The surface our binder covers belongs to a putative acetyltransferase. It has a hydrophobic patch where helices meet strands, with acidic side chains and several loops around it. The binder, an 82-residue miniprotein, reaches it mainly through its third helix and the short tail that follows.

Here is the target: MFHLRQANSADLLRNYEIWRTAVEATHHFLDAANRETIGKMVAEEYLPNAEFTVAVDDHDLPHAFLGTTEHHMDALFVHADSRGMGLGRLLLDSFRAGKDAVTVDVNEQNPDATGFYERLGFKVTSRSELDDQGRPYPILHLRWDRPKG

And here is the starting binder: DLARLRRLLEEARRELRSVADYMREHNGDSERFKRDARRVIDRFEDEARPRFPDLGDLVDDYVSALRSLAASYFFRYYGIYQ

Structure prediction before any mutation:
């Protein structure tokens, strides 16, 4: 059984493990130098300073985390060993509650992510050939709008 | 008063957004982003803390919120996507 809570400083190392295992499983297109650089930034700048919602098991161990800014999902990562357990949907639904629209960006070279969001009602709205750093990793921009009721 | 502190916070939030937008539009240097974001946060604290001495705990909370926002922008533009 999983439930949601806000992350705290004790979760830092575990959330890094979540990020690392998820990226290793889904972002094979990243070369080793870029992965190391991004991993250092995640460990030193992002996880210590940003706010996250975590999905924790009955032992209070995180298996997934969500980071957001306003109506945008900055990060949604599930530990590689915990995939297929509905944790991504659990976190996404908590964020979508009370909102008319949310957005997320995905690497085109990670089609499992695109499939996940499309099954949950997101639509691709545009595409960038390069990421924000100018790397040759195309980005799909996705949007979900609350169905008219 | 509280309304004046809130306005100062909103100005700092807008400045952080402008720093992030500039770096995105110019494929900006992540070290410059960190320096510029730190300057925005420091300026907020340096102005707010002496002007609102009775609201020190709230100033601390707002500094923490600004750091969180900067970290989120930093990851969004210099990290990795889903």
């Amino acid at each position: 059984m999983f439930h949601l809570r806000q992350a705290n400083s004790a979760d830092l190392l575990r959330n890094y493990e979540i990020w690392r295992t998820a990226v290793e499983a889904t972002h094979h297109f990243l070369d080793a130098a870029n992965r190391e650089t991004i991993g250092k930034m995640v460990a030193e700048e992002y996880l210590p300073n940003a706010e996250f919602t975590v999905a924790v098991d009955d032992h209070d161990l995180p298996h997934a985390f969500l980071g957001t800014t306003e109506h945008h999902m900055d990060a949604l990562f599930v530990h590689a060993d915990s995939r297929g357990m509905g944790l991504g949907r659990l976190l996404l639904d908590s964020f979508r509650a009370g909102k008319d629209a949310v957005t997320v960006d995905v690497n085109e070279q990670n089609p499992d992510a695109t499939g996940f969001y499309e099954r949950l009602g997101f639509k691709v709205t545009s595409r960038s050939e390069l990421d924000d750093q100018g790397r040759p990793y195309p980005i799909l921009h996705l949007r979900w709008d609350r169905p008219k009721g | 008063d509280l309304a004046r502190l809130r306005r100062l916070l909103e100005e700092a939030r807008r400045e952080l957004r402008s720093v992030a937008d500039y770096m995105r539009e110019h494929n900006g240097d992540s070290e410059r982003f960190k320096r510029d974001a730190r300057r925005v946060i420091d300026r907020f604290e340096d102005e707010a803390r002496p002007r609102f001495p009775d609201l020190g705990d709230l100033v601390d909370d707002y500094v923490s919120a600004l750091r969180s926002l900067a970290a989120s922008y930093f990851f969004r533009y210099y990290g990795i996507y889903q």

Every structure and every effect on binding comes from a prediction model, so treat them as plausible guesses that nobody has measured. Mutations are always in the binder, and each mutant is built on and compared with the current lead, initially the starting design.

We begin with Ala71Val + Ile80His. Ala71 rests against the target's Asn49 and Ala50, while Ile80, in the tail, lies among its Trp19, His27, Leu30 and Ile38. The pair ranks far worse, and the model cannot place the binder reliably. Valine may crowd the helix, or histidine may be too polar for that hydrophobic setting.

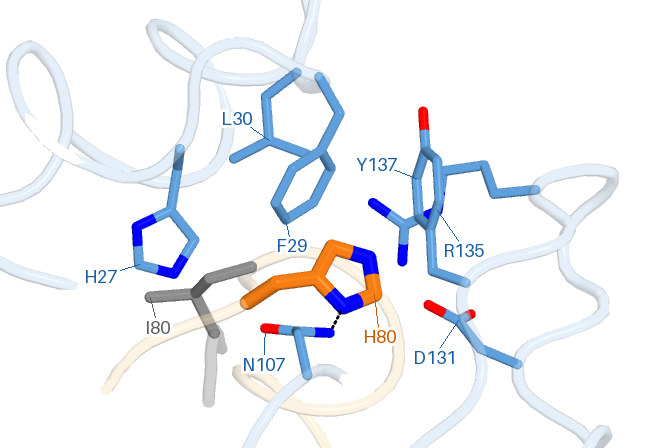
Ile80His near target His27, Phe29 and Leu30, with the old side chain gray, the new one orange and target residues blue. These views use one predicted model apiece and draw its polar contacts as dashes; only those that persist from model to model count as bonds in the text.

Asn27Leu changes a loop residue that only grazes the target's Asp132. Computed binding stays about level. Leucine merely brushes the same target loop, probably too lightly to matter, so we keep asparagine.

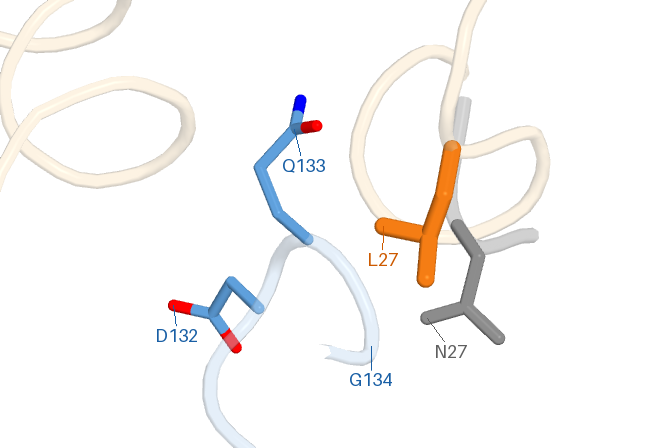
Asn27Leu beside target Asp132, Gln133 and Gly134.

Now consider Ser72Asn, on the third helix. The serine is just within reach of the target's Tyr46, Ala50, Thr68, Thr69 and Asp74. This mutation is expected to help, and the mutant becomes the current lead. Asparagine hydrogen-bonds to target Thr69 and the backbone of Thr68, and leans on Asp74. Its longer amide apparently bridges a gap that serine could not.

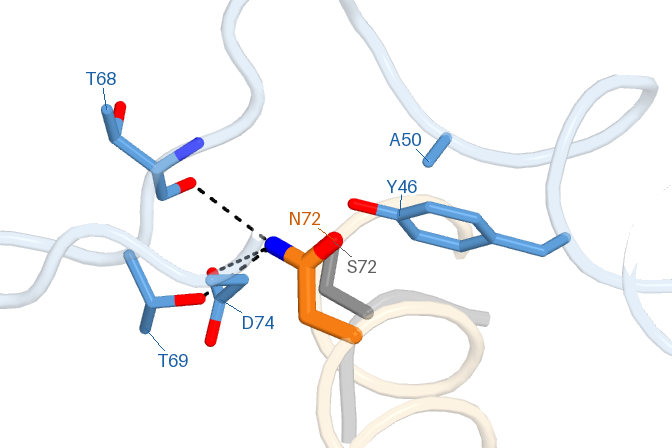
Ser72Asn with target Thr68, Thr69 and Asp74.

In Arg76Asn + Ile80Lys, we replace an arginine that lies against target His72 and pairs with Asp74, along with the hydrophobic tail residue. Computed binding goes down. Asn76 trades the salt bridge for a hydrogen bond, and Lys80 leaves the hydrophobic cluster for target His72 and Asp105. Even a new salt bridge to Asp105 seems not to repay the combined losses.

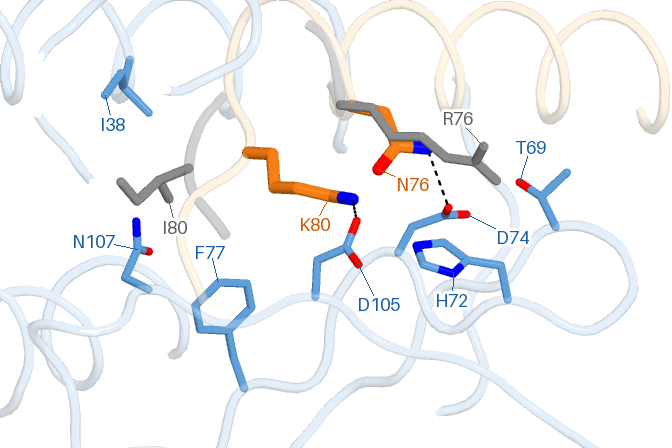
Arg76Asn + Ile80Lys with target His72, Asp74 and Asp105.

Next comes Ser68Glu + Gln82Glu. Ser68 hydrogen-bonds to the backbone of target Glu51. The terminal Gln82 sits against target Ala75 and Leu76, bonding to Tyr117 and the Asn107 backbone. The combination is computed to be strongly unfavorable, with no trustworthy bound structure. Repulsion from Glu51 or burial of a charge at the terminus could each be responsible.

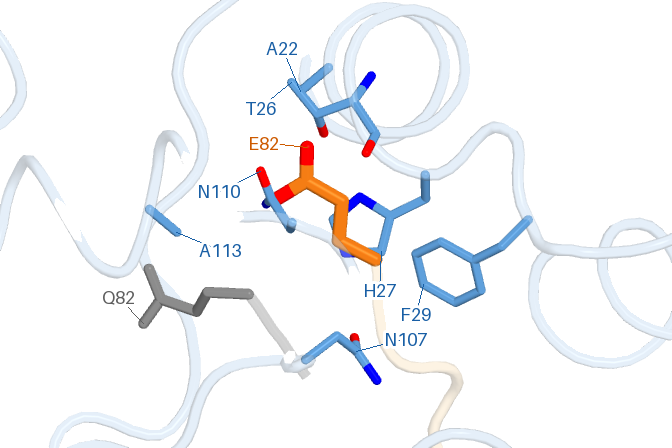
Gln82Glu laid onto the earlier design's pose, near target Asn107, Asn110 and Ala113.

Ala71Phe + Phe74Arg alters the alanine beside target Asn49 and Ala50, and a ring resting on target Met41 and Glu45. This mutant ranks much worse, and its position on the target is uncertain. Phenylalanine may not fit where alanine did, or arginine may cover the methionine poorly.

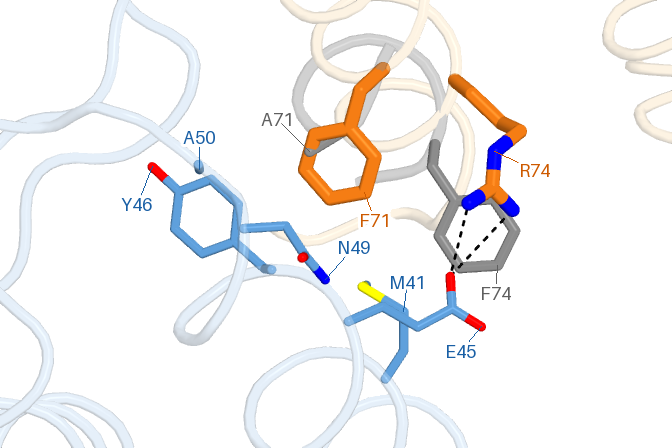
Ala71Phe + Phe74Arg with target Met41, Glu45, Asn49 and Ala50.

Phe75Tyr adds a hydroxyl to a ring surrounded by the target's Met41, Val42, Tyr46, Asp74, Ala75 and Phe77. Computed binding goes up, and we carry this forward. Tyrosine keeps much of the packing and hydrogen-bonds to target Trp19. The likely lesson is that a hydrophobic pocket can reward a polar atom when a partner is waiting for it.

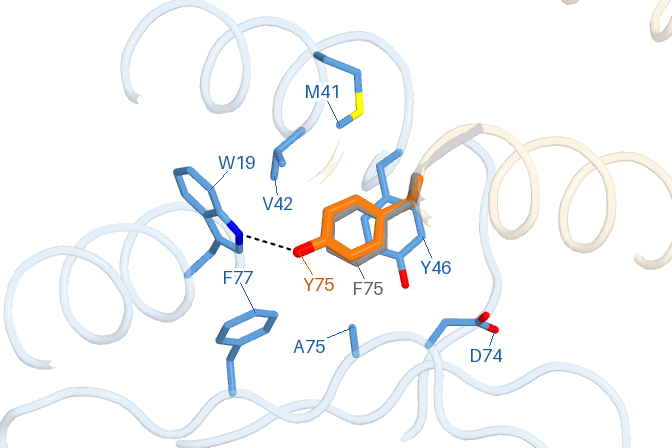
Phe75Tyr among target Trp19, Met41, Val42, Tyr46 and Phe77.

Take Arg67Asp + Phe74Trp. Arg67 hardly reaches target Asn49, and Phe74 covers target Met41 and Glu45. Together they are expected to hurt considerably. Asp67 remains peripheral, while tryptophan adds contact with target Tyr46. Backbone hydrogen bonds to target Asn49 and Asn107 disappear elsewhere, suggesting a shifted binder, though we cannot say which mutation is responsible.

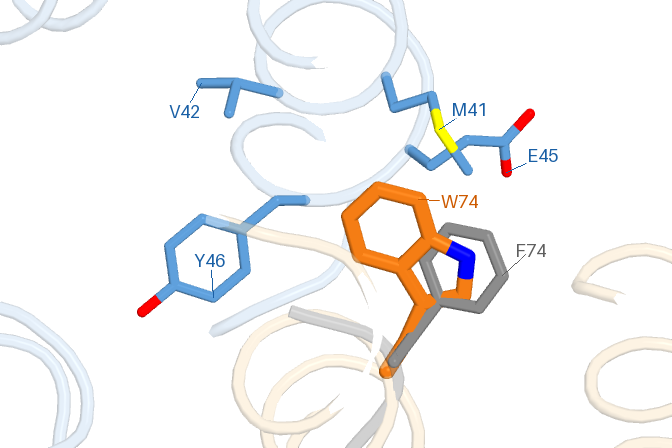
Phe74Trp with target Met41, Glu45 and Tyr46.

Tyr75Arg returns to the pocket, where tyrosine packs and bonds to target Trp19. The mutation is computed to be highly unfavorable. Arginine forms a salt bridge with target Asp74 but gives up Trp19, Met41 and Val42. A charge pair is apparently a poor substitute for a ring that fills this space.

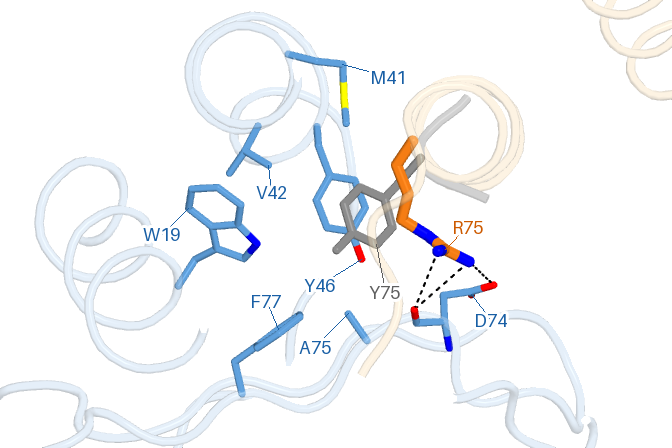
Tyr75Arg with target Trp19, Met41, Val42 and Asp74.

Gly79His puts a side chain at the start of the tail, where the backbone hydrogen-bonds to target Arg135. Computed binding drops sharply. That bond is gone, as is the one from binder Tyr75 to target Trp19, and histidine only skims target Ile38 and Arg135. The turn may need glycine's small size or backbone freedom.

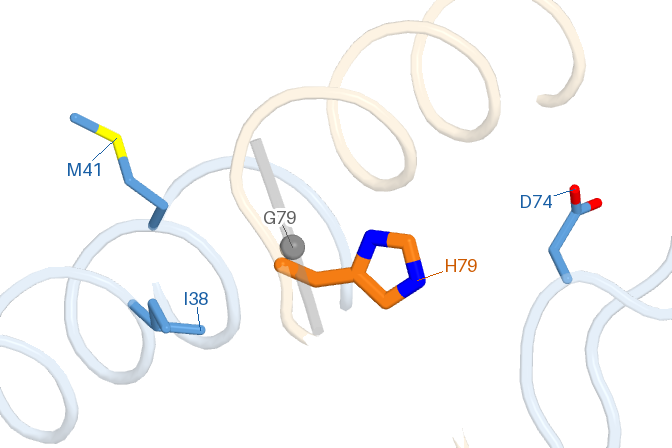
Gly79His near target Ile38, Met41 and Asp74.

With Asn72Asp + Tyr78Asp, we change the amide bonded to target Thr68 and Thr69, and a ring lying on target Met41 and Gln133. The result ranks far worse, and no dependable complex emerges. Asp72 could not donate asparagine's side-chain hydrogen bonds and would sit near target Asp74, while Asp78 would remove aromatic packing. Either might explain it.

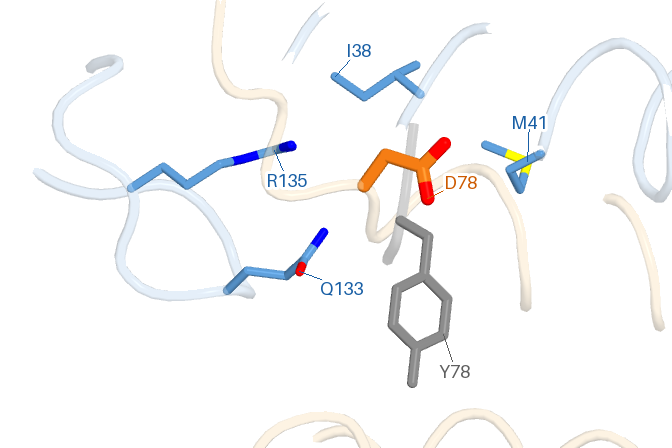
Tyr78Asp laid onto the earlier design's pose, near target Met41, Gln133 and Arg135.

Tyr77Glu + Gln82Ser involves a tyrosine that lies along target Asp132 and Gln133, and the glutamine bonded to target Tyr117 and Asn107. This pair is expected to hurt. Glu77 bonds to Gln133 but brings its negative charge close to Asp132. Ser82 finds the target's Leu76 backbone while losing both of glutamine's hydrogen bonds. Both changes plausibly contribute.

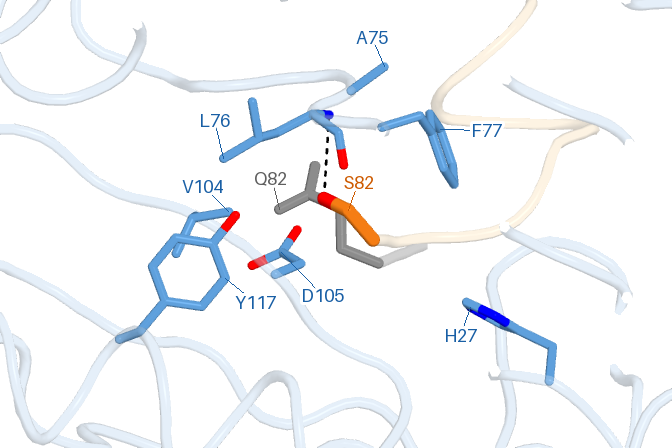
Gln82Ser with target Leu76, Phe77 and Tyr117.

Phe74Leu + Tyr81Lys replaces two aromatics. Phe74 is on target Met41 and Glu45. Tyr81 lies against target Asp105, Val106 and Ile139, with its backbone bonded to His27 and Asn107. The mutant ranks better and takes over as the current lead. Leucine keeps the same partners, while lysine preserves the packing and backbone bonds and adds salt bridges to target Asp105 and Asp132. Those bridges are an attractive explanation, but neither mutation is tested alone.

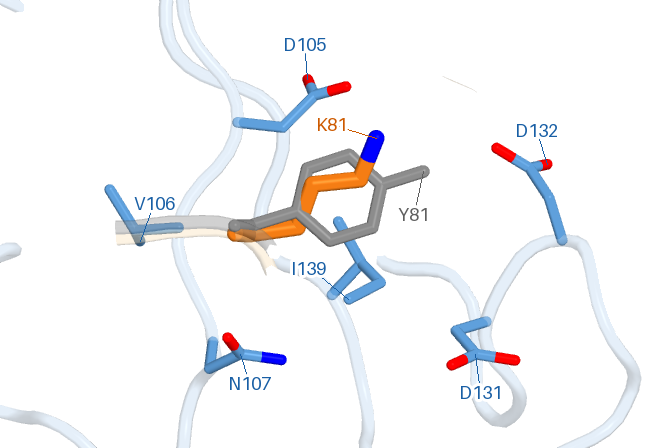
Tyr81Lys with target Asp105, Val106, Asp132 and Ile139.

Then there is Ser64Arg + Gln82Asn. Ser64 has no persistent contact, whereas Gln82 reaches target Tyr117. Computed binding hardly moves, so the current lead stays. Arg64 just brushes target Glu51. Asn82 loses Tyr117 but keeps the Asn107 bond and gains bonds to the target backbone at Leu76 and Asp105, perhaps an even trade.

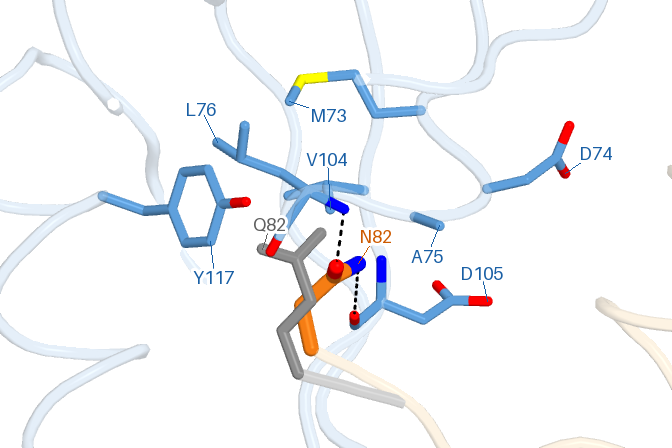
Gln82Asn with target Ala75, Leu76, Asp105 and Tyr117.

Ser64Arg alone changes only that unengaged serine. It ranks about the same and is set aside. Arginine again forms no salt bridge with target Glu51, which suggests that a nearby opposite charge is not enough.

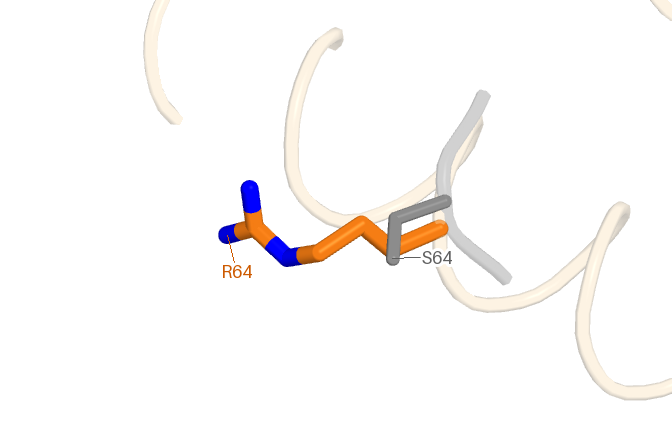
Ser64Arg, with no target residue close enough to be drawn.

Gly79Glu revisits the glycine whose backbone bonds to target Arg135. It is expected to hurt badly. Glutamate approaches the like charge of target Asp105, and the bonds to Arg135 and from binder Tyr75 to target Trp19 vanish again. Since histidine causes the same losses, the underlying problem is probably having a sizeable side chain here.

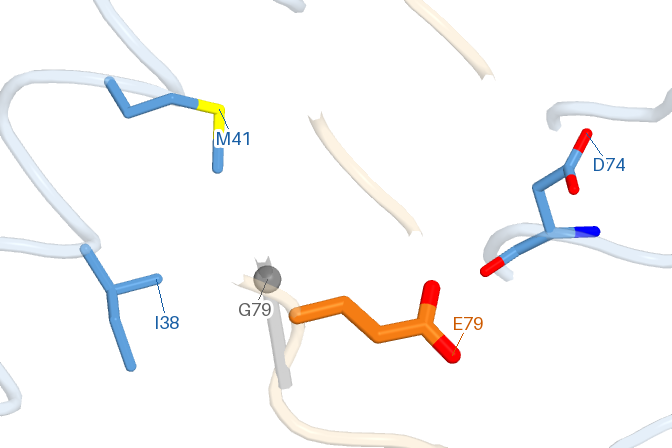
Gly79Glu near target Ile38, Met41 and Asp74.

On the second helix, Lys34Ile replaces a lysine that forms a salt bridge with target Glu45. The change is computed to be roughly neutral, and lysine stays. Isoleucine still touches Glu45, so the bridge seems to contribute little.

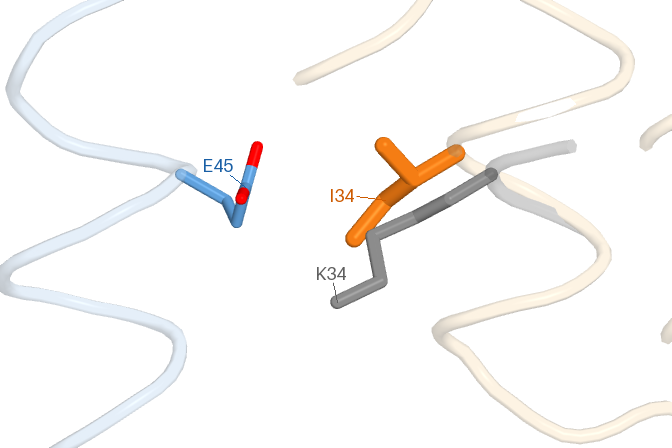
Lys34Ile beside target Glu45.

Asp29Thr + Gln82Asn combines a loop residue that has no lasting target contact with the glutamine bonded to target Tyr117. Computed binding is essentially unchanged, and neither mutation is kept. Thr29 stays out of contact, while Asn82 repeats its backbone bonds to target Leu76, Asp105 and Asn107. Either amide appears to serve here.

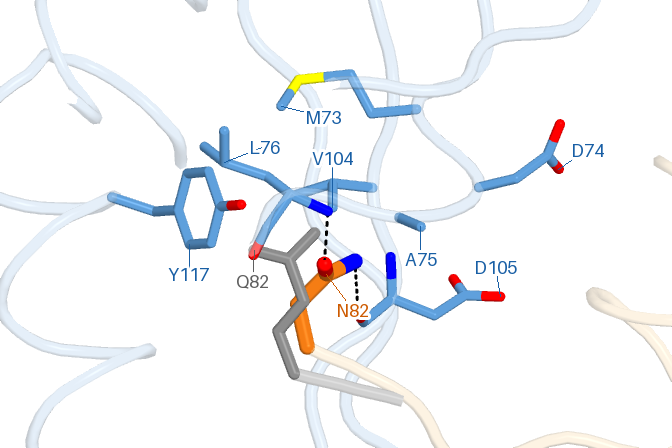
Gln82Asn with target Leu76, Asp105 and Tyr117.

The best design therefore carries Ser72Asn + Phe74Leu + Phe75Tyr + Tyr81Lys. It ranks far better than the start, and its interface is predicted with confidence.

Its sequence is: DLARLRRLLEEARRELRSVADYMREHNGDSERFKRDARRVIDRFEDEARPRFPDLGDLVDDYVSALRSLAANYLYRYYGIKQ

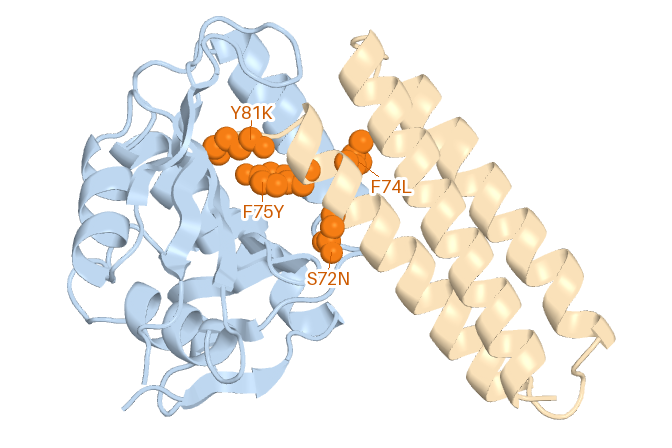
The final complex, with the target pale blue, the binder pale orange and side chains that differ from the start as orange spheres.

So what does this target want? Along the binder's third helix, the predictions favor tyrosine at 75, filling the hydrophobic pocket and bonding to target Trp19, and asparagine at 72, reaching target Thr68 and Thr69. In the tail they favor glycine at 79 and a neutral amide at 82. Leucine at 74, over target Met41, and lysine at 81, between target Asp105 and Asp132, are favored as a pair.

With less certainty, because the evidence comes from double mutants, they favor keeping small residues at binder positions 68 and 71, arginine at 76, tyrosines at 77 and 78, and hydrophobic isoleucine at 80. The changes tried at 27, 29, 34 and 64 make little computed difference. The predictions argue against new negative charges near the target's acidic residues, bulk at 79, and giving up hydrophobic packing to gain a salt bridge.